Substitutions in an antibody Fv directed at a chitin-binding type-3 domain-containing protein

The target is a chitin-binding type-3 domain-containing protein from Pseudomonadota, and the sequence used may represent a single domain. The site combines strands bearing aromatic and aliphatic side chains with loops rich in acidic residues. All structures and outcomes come from computational prediction, not measurement, and real binding may differ.

Target sequence: MNLEELIAKTCVIGVSYFDTNGELMKQTQFAGQVLKVDAELGITVQLRHTDTSVQQADFIVPPNLDAWFKAPPGHYKHAPSGVDMENPDYLVTWNVYRTQENKPEGQHEWWEWVPNTERPQVGQDAGAG

Starting Fv: VH: QVQLVQSGAEVKKPGASVKVSCKASGYTFTKYIINWVRQATGQGLEWMGWMFSGLDHTGYAQKFQGRVTMTRNTSISTAYMELSSLRSEDTAVYYCARAPAFRYWNPTNGFDVWGQGTTVTVSS VL: QSVLTQPPSVSAAPGQKVTISCSGSSSDFGYDLVYWYQQLPGTAPKLLIYSNDKRPSGIPDRFSGSKSGTSATLGITGLQTGDEADYYCGTSDIVRQGDPVFGGGTKLTVL

Backbone model:
């Protein structure tokens, strides 16, 4: 699979954020459709939300295809995140770490995006509530 | 030494366009993001957009979509911001500011070097 | 979109300490990195604090930053008349990849 094959494909994105000690801070989900791909700037996804009054910016993930898995057929719902997508093409998961780098002008801190290369566990359709 | 030097002050009439230049020196221009920020007299800072100097990729604030264009010429390490259909409300000091281009998904991590500012006055 | 609220002004005497608050309206503010800028009269802003509590090289340690929950704080000790300036907080929304935003600014007067 190459980057260009993702254009127009749908996905559910899972993101886990970790602090500098490696402890989980937050998990979130998004659903959307790939608008464009770029080997340096990443994969741009137009987000979809069940509440159409919610405005969401385009979301960019790194251009590493190891995080992309074909989604089993199904109805993917997560109401708190506004995710409700029938038969997405892909599931995508990323682990994001606060990290630091020492530079001559001082210590710099940013978020390192690491692909989750384990196949996402698919166990939940629309929940019993 | 790392430096951003902007073009001189501009006086424009409503409906015209302005193009401000921002020349970088002392660092690898193509590895950083240039942001544009404006400030009307007595007001706060307003972010306008970013441009990755290494590639022709931009993101604009919604308020300026359709009126702003950010470009660069890498052979002379220079960024440009053009604002069209000027109004009196666009009277402001316009700054370019550098941010590290660490990762594709986090284009801004603080503006560590600023240009001196370019005053644009829009009057009839 | 996140809104950053700062007090419009603060004042203190030379040699004293002052703090400037920055409050975020978004539930995701706790995950954002906060930046502080000093703008001396007639000059461009200057980065004072990055990533919540880090100082760039050349910024004296009497400037400090901290962040908790929905609030961030810039602390300035040993106030000097040269510290009279406007101070802005700023963030980038890491969770939603939102645009950079700035607080409204705080004018510091050294009396």
């Amino acid at each position: 699979m190459n980057l260009e094959e993702l254009i127009a494909k749908t996905c559910v994105i899972g993101v886990s954020y970790f602090d500098t000690n490696g402890e989980l801070m937050k998990q979130t989900q998004f659903a959307g459709q790939v608008l464009k791909v770029d080997a340096e700037l990443g994969i741009t996804v137009q987000l979809r939300h069940t509440d159409t009054s919610v405005q969401q910016a385009d979301f960019i993930v790194p251009p590493n295809l190891d995080a992309w898995f074909k989604a089993p057929p199904g109805h993917y719902k997560h109401a708190p995140s506004g995710v409700d997508m029938e038969n997405p093409d892909y599931l995508v998961t990323w682990n994001v770490y606060r990290t630091q780098e020492n530079k001559p002008e001082g210590q710099h801190e940013w978020w390192e995006w690491v692909p989750n290369t384990e196949r996402p566990q698919v166990g939940q359709d629309a929940g019993a509530g | 030494q790392v430096q951003l030097v902007q073009s001189g002050a501009e006086v424009k009439k409503p409906g015209a366009s302005v193009k401000v230049s921002c020349k970088a020196s002392g660092y690898t221009f193509t590895k950083y993001i240039i942001n544009w920020v404006r400030q009307a007299t007595g007001q706060g800072l307003e972010w306008m957009g970013w441009m990755f100097s290494g590639l022709d990729h931009t993101g604009y604030a919604q308020k300026f979509q359709g009126r702003v264009t950010m470009t660069r010429n890498t052979s002379i390490s220079t960024a440009y911001m053009e604002l069209s259909s000027l109004r009196s409300e666009d009277t402001a000091v316009y700054y370019c500011a550098r941010a590290p281009a660490f990762r594709y998904w986090n284009p801004t991590n603080g503006f560590d070097v600023w240009g001196q500012g370019t005053t644009v006055t829009v009057s009839s | 979109q996140s809104v950053l609220t700062q007090p419009p002004s603060v004042s203190a005497a030379p040699g004293q300490k002052v703090t400037i608050s920055c409050s975020g309206s978004s539930s995701d503010f706790g995950y954002d990195l906060v930046y502080w800028y000093q703008q001396l009269p007639g000059t461009a802003p200057k980065l004072l604090i990055y990533s919540n509590d880090k100082r760039p090289s050349g910024i004296p340690d009497r400037f400090s930053g901290s962040k908790s929950g929905t609030s961030a704080t810039l602390g300035i000790t040993g106030l000097q008349t040269g510290d009279e300036a406007d101070y802005y907080c700023g963030t980038s929304d890491i969770v939603r990849q939102g645009d950079p935003v700035f607080g409204g600014g705080t004018k510091l007067t050294v009396l």

Numbering is sequential along each chain and follows no antibody scheme. Antibody residues are labelled heavy or light. In the starting model, heavy CDR-H3 lies against target Leu41, Ile60, Pro62, Trp110 and Trp113, while the light chain reaches target Lys26, Phe59, Ile60 and Trp111. Each candidate is made from and compared with the current lead, initially this Fv.

Heavy W105F leaves predicted affinity about the same. In CDR-H3, heavy Trp105 rests against target Ile60, Pro62 and Trp113, whereas phenylalanine keeps only Ile60. The smaller ring appears adequate here but offers no advantage, and tryptophan is retained.

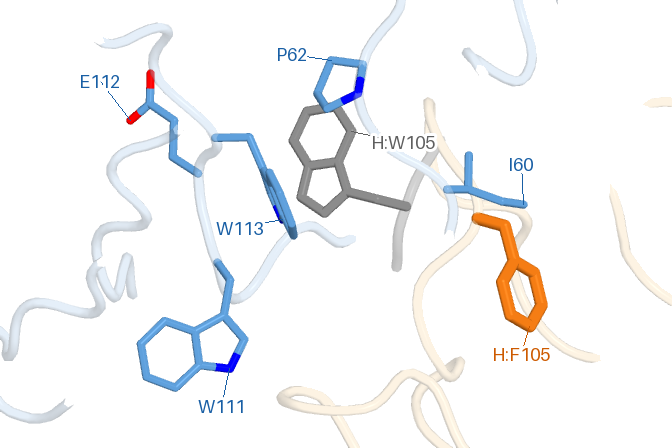
Heavy W105F is shown with the old side chain in gray, the new one in orange and target residues, including Ile60, Pro62 and Trp113, in blue. Each close-up shows one of several predicted models, with close polar atoms joined by dashes; only those that persist from model to model count as bonds in the text.

Light Q97Y is predicted to bind far worse. Light Gln97, in CDR-L3, lies against target Phe59 and hydrogen bonds to the backbone of target Ile60. With tyrosine, the Fv has no reliable modelled placement. A rigid ring probably cannot put its hydroxyl where the glutamine amide sits.

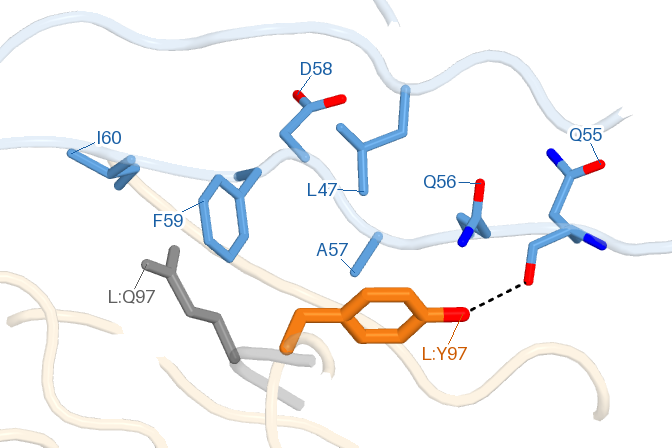
Light Q97Y is shown with target residues including Gln55, Asp58, Phe59 and Ile60.

With light Q97I, predicted affinity falls sharply, and the arrangement of the complex is again uncertain. Isoleucine could in principle cover target Phe59, but its side chain cannot hydrogen bond, which suggests that hydrophobic contact is insufficient here.

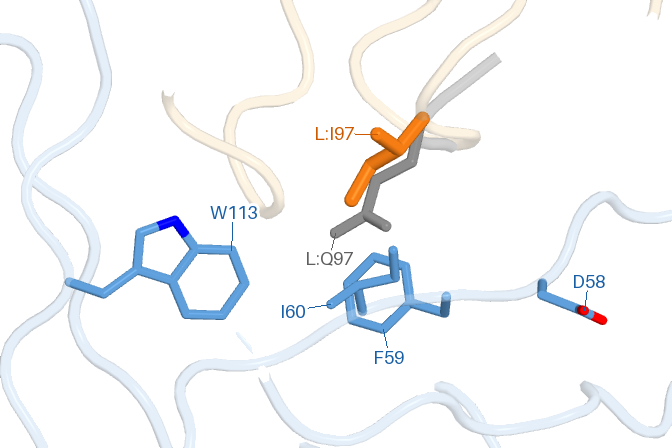
Light Q97I appears with target Asp58, Phe59, Ile60 and Trp113.

Light Q97G is predicted to weaken binding greatly and yields no dependable structure. Glycine removes the side chain that meets target Phe59 and Ile60. Crowding therefore cannot explain every loss at this position, and the missing amide is the likelier common cause.

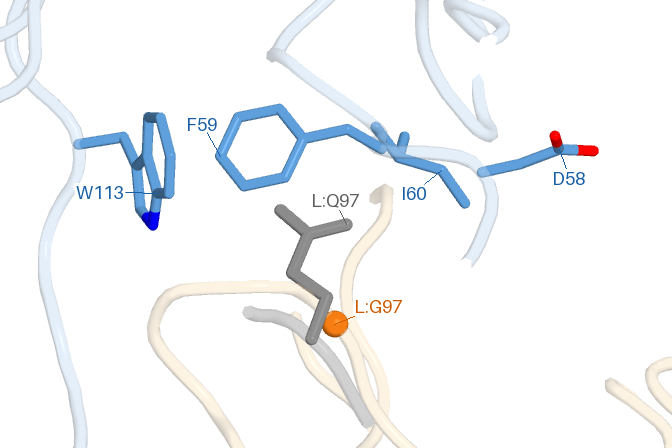
Light Q97G is laid onto the earlier design's pose, beside target Asp58, Phe59, Ile60 and Trp113.

Heavy F102R is predicted to bind better and becomes the current lead. Heavy Phe102 in CDR-H3 leans on target Trp110, whereas arginine has no stable partner on the target. The Fv shifts: heavy Pro107 now meets target Trp111, and heavy Asn109 and light Tyr50 reach target Trp110. Light Tyr50 gives up its packing against target Gln107, as does light Ser51 against target Glu109. The benefit seems to arise from this rearrangement.

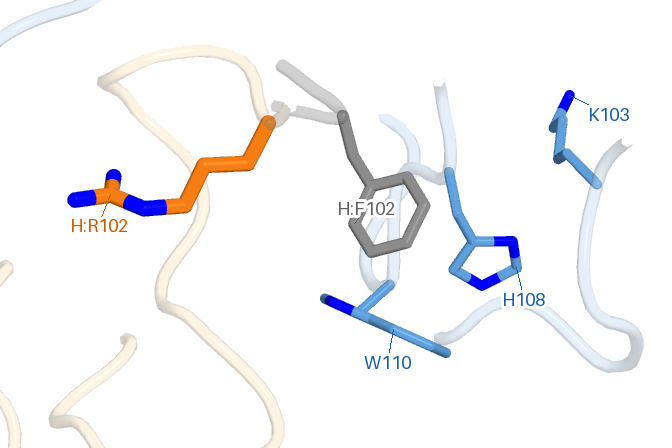
Heavy F102R is drawn with target Lys103, His108 and Trp110.

The candidate carrying heavy P100D + N109L is predicted to bind more weakly. Both positions lie in CDR-H3. Heavy Pro100 contacts target Gly106, and aspartate extends this to Gln107 and His108, with a hydrogen bond to the Gln107 backbone. Leucine, however, loses the contact of heavy Asn109 with target Trp110, and heavy Pro107 leaves target Trp111. Poorer coverage of these tryptophans may outweigh the gains, which include a salt bridge from heavy Lys31 to target Glu40, but neither substitution can be singled out.

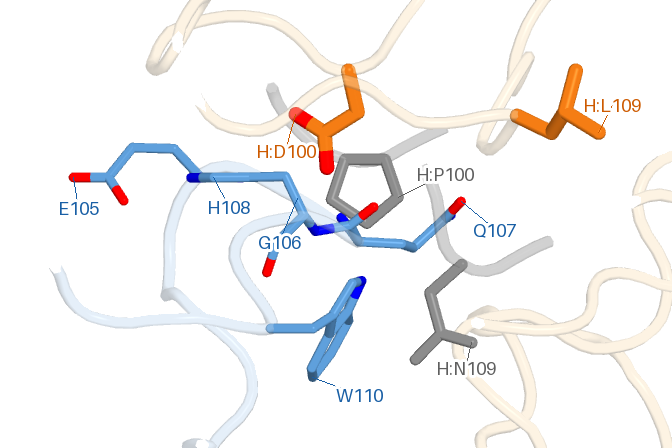
Heavy P100D + N109L is shown with target Glu105, Gly106, Gln107, His108 and Trp110.

Predicted affinity is essentially unchanged by heavy W105M + T108Y, and neither substitution is kept. In the current lead, heavy Trp105 sits among target Gly42, Ile60, Val61, Pro62, Pro63 and Trp113. In a shifted complex, methionine instead lies against target Glu109, and its backbone hydrogen bonds to that of target Trp110 and Trp111. Heavy position 108 makes no lasting contact in either form. The backbone pairing may compensate for the lost hydrophobic packing.

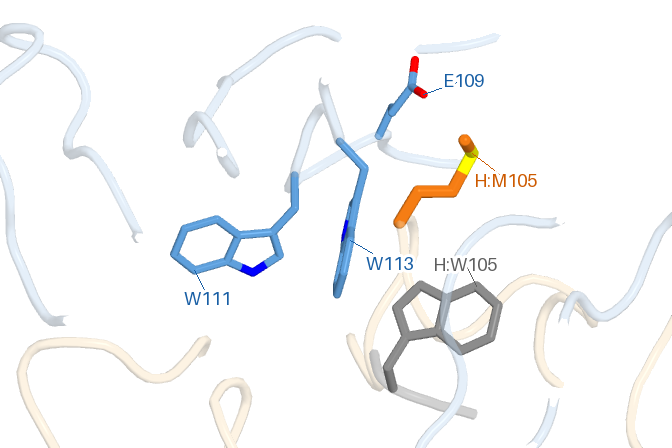
Heavy W105M is shown near target Glu109, Trp111 and Trp113, with the old binder laid onto the new pose.

Heavy R102G is predicted to weaken binding. Glycine only grazes target Trp110, and as the Fv moves, heavy Tyr104 trades target Ile60 for Pro62 and Pro63, while heavy Trp105 loses target Gly42 and Val61. Arginine thus matters despite lacking a steady contact, perhaps by restraining the loop or through its charge near an acidic surface.

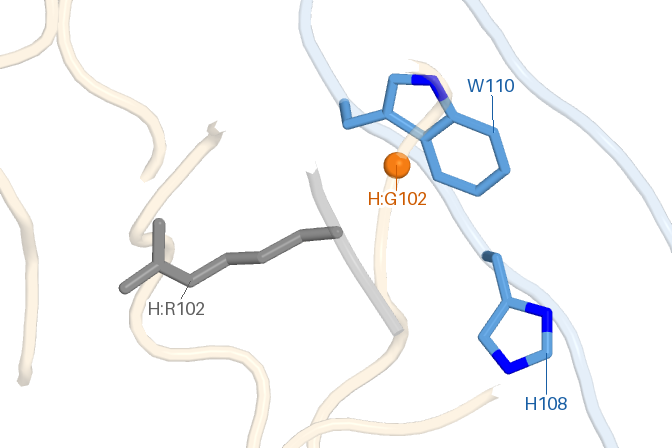
Heavy R102G appears beside target His108 and Trp110.

Heavy N109I + light Q97Y is predicted to bind far more weakly. In the current lead, heavy Asn109 contacts target Trp110 and light Gln97 engages target Phe59 and Ile60, but the new model is too uncertain to assign contacts. Light Q97Y was severely damaging alone and could account for the result, leaving the effect of heavy N109I unknown.

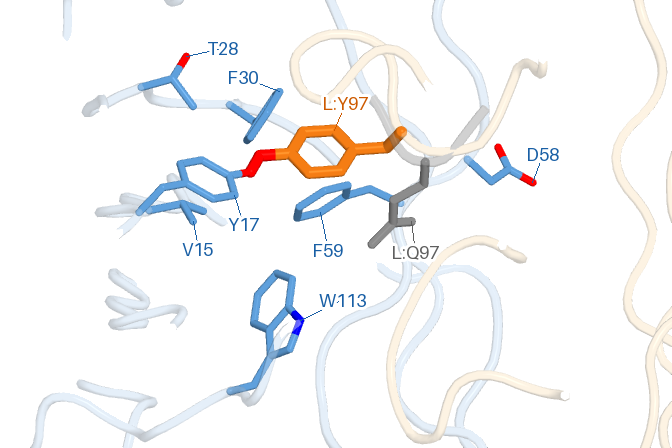
Light Q97Y is drawn with target residues including Tyr17, Phe30, Phe59 and Trp113.

Light Q97I, now in the presence of heavy Arg102, is predicted to bind much worse, with no trustworthy placement on the target. The rearranged interface apparently still depends on glutamine and its hydrogen bond to the target Ile60 backbone.

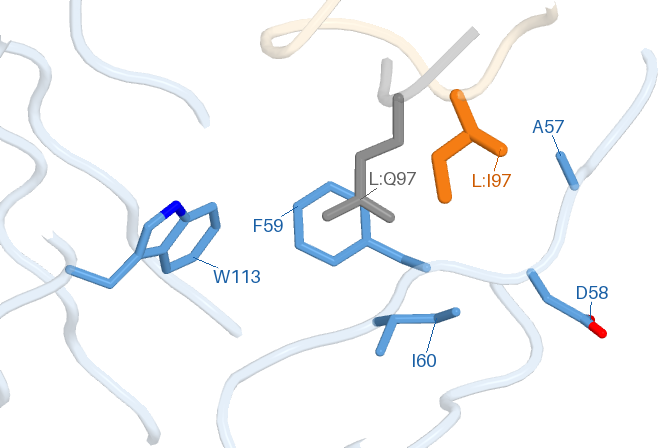
Light Q97I is laid onto the earlier design's pose, near target Asp58, Phe59, Ile60 and Trp113.

Predicted affinity falls with heavy P100V. Where proline sits against target Gly106, valine only brushes Gly106, Gln107, His108 and Trp110. Heavy Pro107 and Asn109 also lose target Trp111 and Trp110, respectively. The same contacts disappear in the candidate containing heavy P100D, suggesting that the proline ring helps position the rest of CDR-H3.

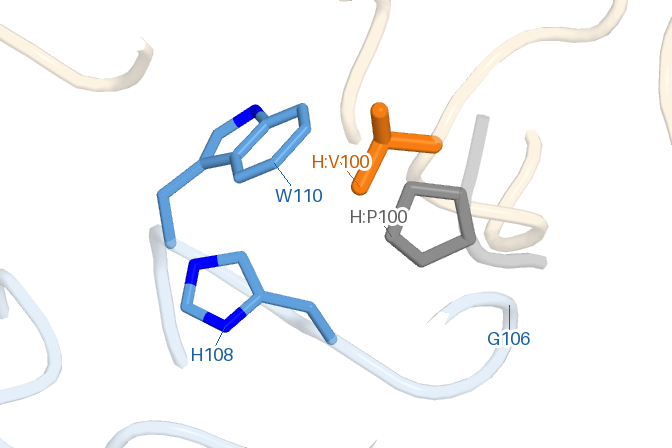
Heavy P100V is shown with target Gly106, His108 and Trp110.

Heavy Y27L is predicted to bind about as well as the current lead and is not adopted. This CDR-H1 tyrosine makes only glancing contact with target Glu105, and leucine makes no steady contact, consistent with a peripheral position.

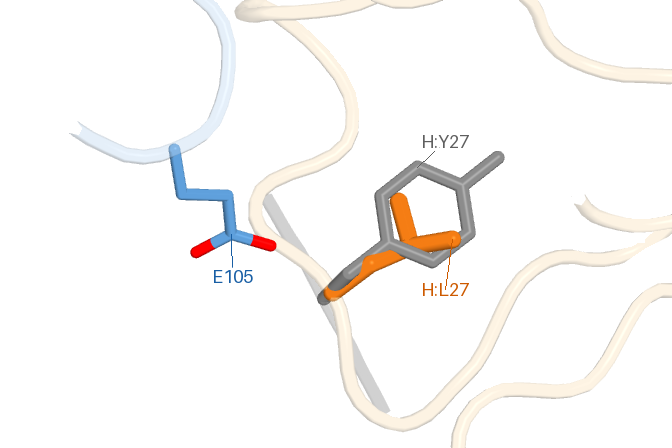
Heavy Y27L is drawn with target Glu105.

Heavy Y104P is predicted to bind far more tightly and is carried forward with heavy F102R. Proline contacts target Leu41 and Ile60, just as tyrosine does, and heavy Pro100 gains target His108. These modest differences do not explain so large an effect. Proline restricts backbone rotation, so it may hold CDR-H3 in a suitable shape while still presenting a nonpolar surface to the aliphatic patch.

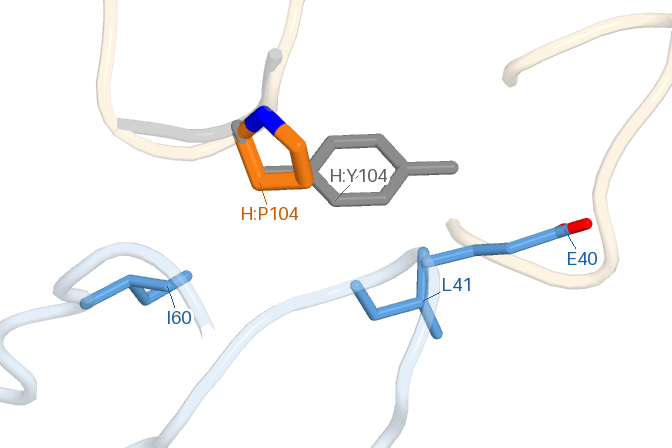
Heavy Y104P appears with target Glu40, Leu41 and Ile60.

With heavy T28S, predicted affinity holds steady and the current lead stands. The CDR-H1 threonine just skims target Glu105, and serine loses this marginal contact at no evident cost.

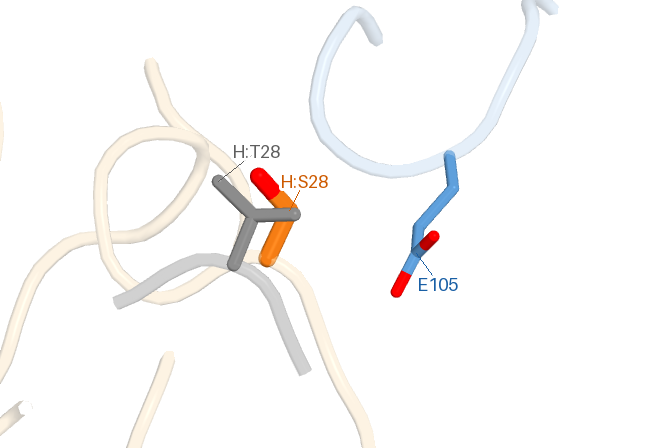
Heavy T28S is shown with target Glu105.

Light G30R + L33D is predicted to strengthen binding, and both CDR-L1 substitutions join the current lead. Light Leu33 lies against target Arg98 and Trp110, whereas aspartate forms a salt bridge with Arg98. Light position 30 has no persistent contact as glycine or arginine. Elsewhere, light Asp28 pairs with target Lys26 and light Tyr50 hydrogen bonds to target Glu101, although heavy Tyr32 loses target Glu105 and Gly106. Matching the charge of target Arg98 is a plausible source of the gain, but the substitutions are not tested separately.

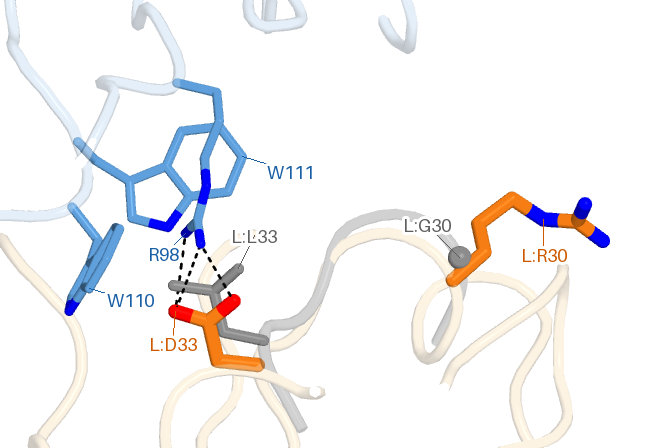
Light G30R + L33D is drawn with target Arg98, Trp110 and Trp111.

For heavy P107Y, predicted affinity falls steeply. The CDR-H3 proline rests on target Trp111, while tyrosine scarcely reaches target Trp110. The Fv shifts, breaking hydrogen bonds from heavy Arg103 to target Glu109, heavy Asn106 to target Trp113 and light Tyr50 to target Glu101. A new salt bridge between heavy Arg103 and target Glu40 does not compensate. A compact proline ring suits the flat face of tryptophan and probably also supports the neighbouring loop geometry.

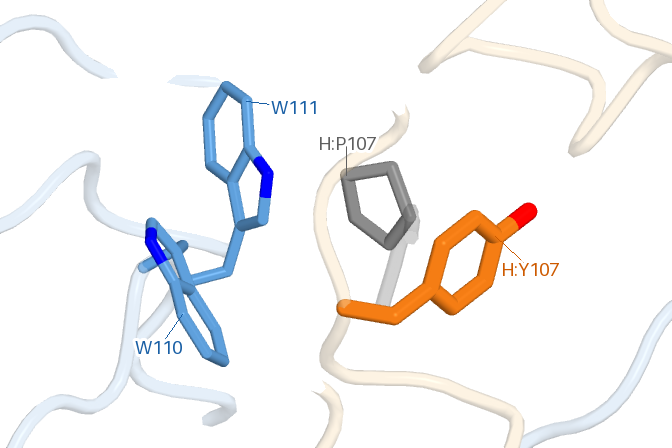
Heavy P107Y appears with target Trp110 and Trp111.

Heavy A101D is predicted to bind worse. The CDR-H3 alanine lies at the fringe of target Glu109, whereas aspartate settles against target Trp110. Heavy Arg103 loses its backbone hydrogen bond to target Glu109, heavy Pro100 leaves target Gly106, and heavy Leu55 leaves target Glu40. A carboxylate may be poorly accommodated beside an indole ring and an already acidic loop.

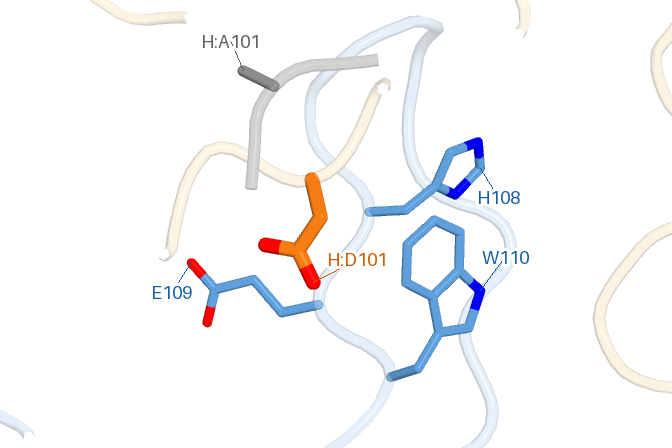
Heavy A101D is shown with target His108, Glu109 and Trp110.

The best design overall carries heavy F102R + Y104P and light G30R + L33D. It is predicted to bind far better than the starting Fv, and its interface is modelled with confidence.

Final Fv: VH: QVQLVQSGAEVKKPGASVKVSCKASGYTFTKYIINWVRQATGQGLEWMGWMFSGLDHTGYAQKFQGRVTMTRNTSISTAYMELSSLRSEDTAVYYCARAPARRPWNPTNGFDVWGQGTTVTVSS VL: QSVLTQPPSVSAAPGQKVTISCSGSSSDFRYDDVYWYQQLPGTAPKLLIYSNDKRPSGIPDRFSGSKSGTSATLGITGLQTGDEADYYCGTSDIVRQGDPVFGGGTKLTVL

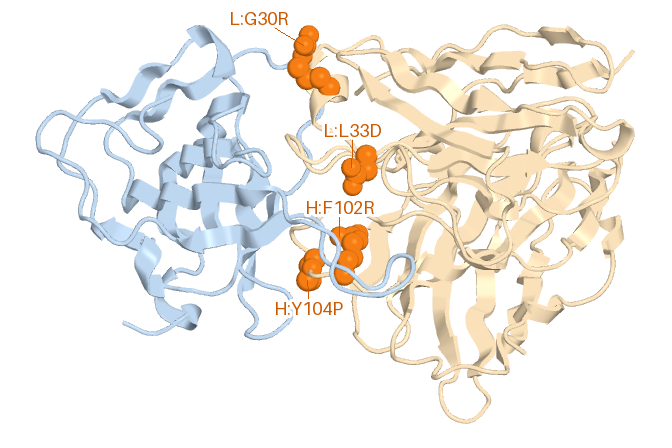
The whole final complex is shown with the target in pale blue, the binder in pale orange and the side chains that differ from the start as orange spheres.

The predictions favor a constrained CDR-H3 spread over the target's hydrophobic residues, with heavy Pro104 on target Leu41 and Ile60, heavy Pro107 on target Trp111, and heavy Pro100 beside target Gly106. Heavy Trp105 covers the patch around target Ile60, Pro62 and Trp113, although candidates with phenylalanine or methionine there fare comparably. Hydrogen bonds from heavy Asn106 and the heavy Arg103 backbone accompany this packing. At heavy position 102, arginine is preferred to phenylalanine or glycine, apparently for indirect reasons.

In the light chain, the predictions favor Gln97 for its fit against target Phe59 and the Ile60 backbone, and acidic side chains facing the target's basic ones: light Asp28 opposite Lys26, and light Asp33, assessed only alongside light Arg30, opposite Arg98. The changes tried at heavy positions 27 and 28 matter little. The models argue against replacing light Gln97 or heavy Pro100, putting a bulky aromatic ring at heavy position 107, or adding negative charge at heavy position 101.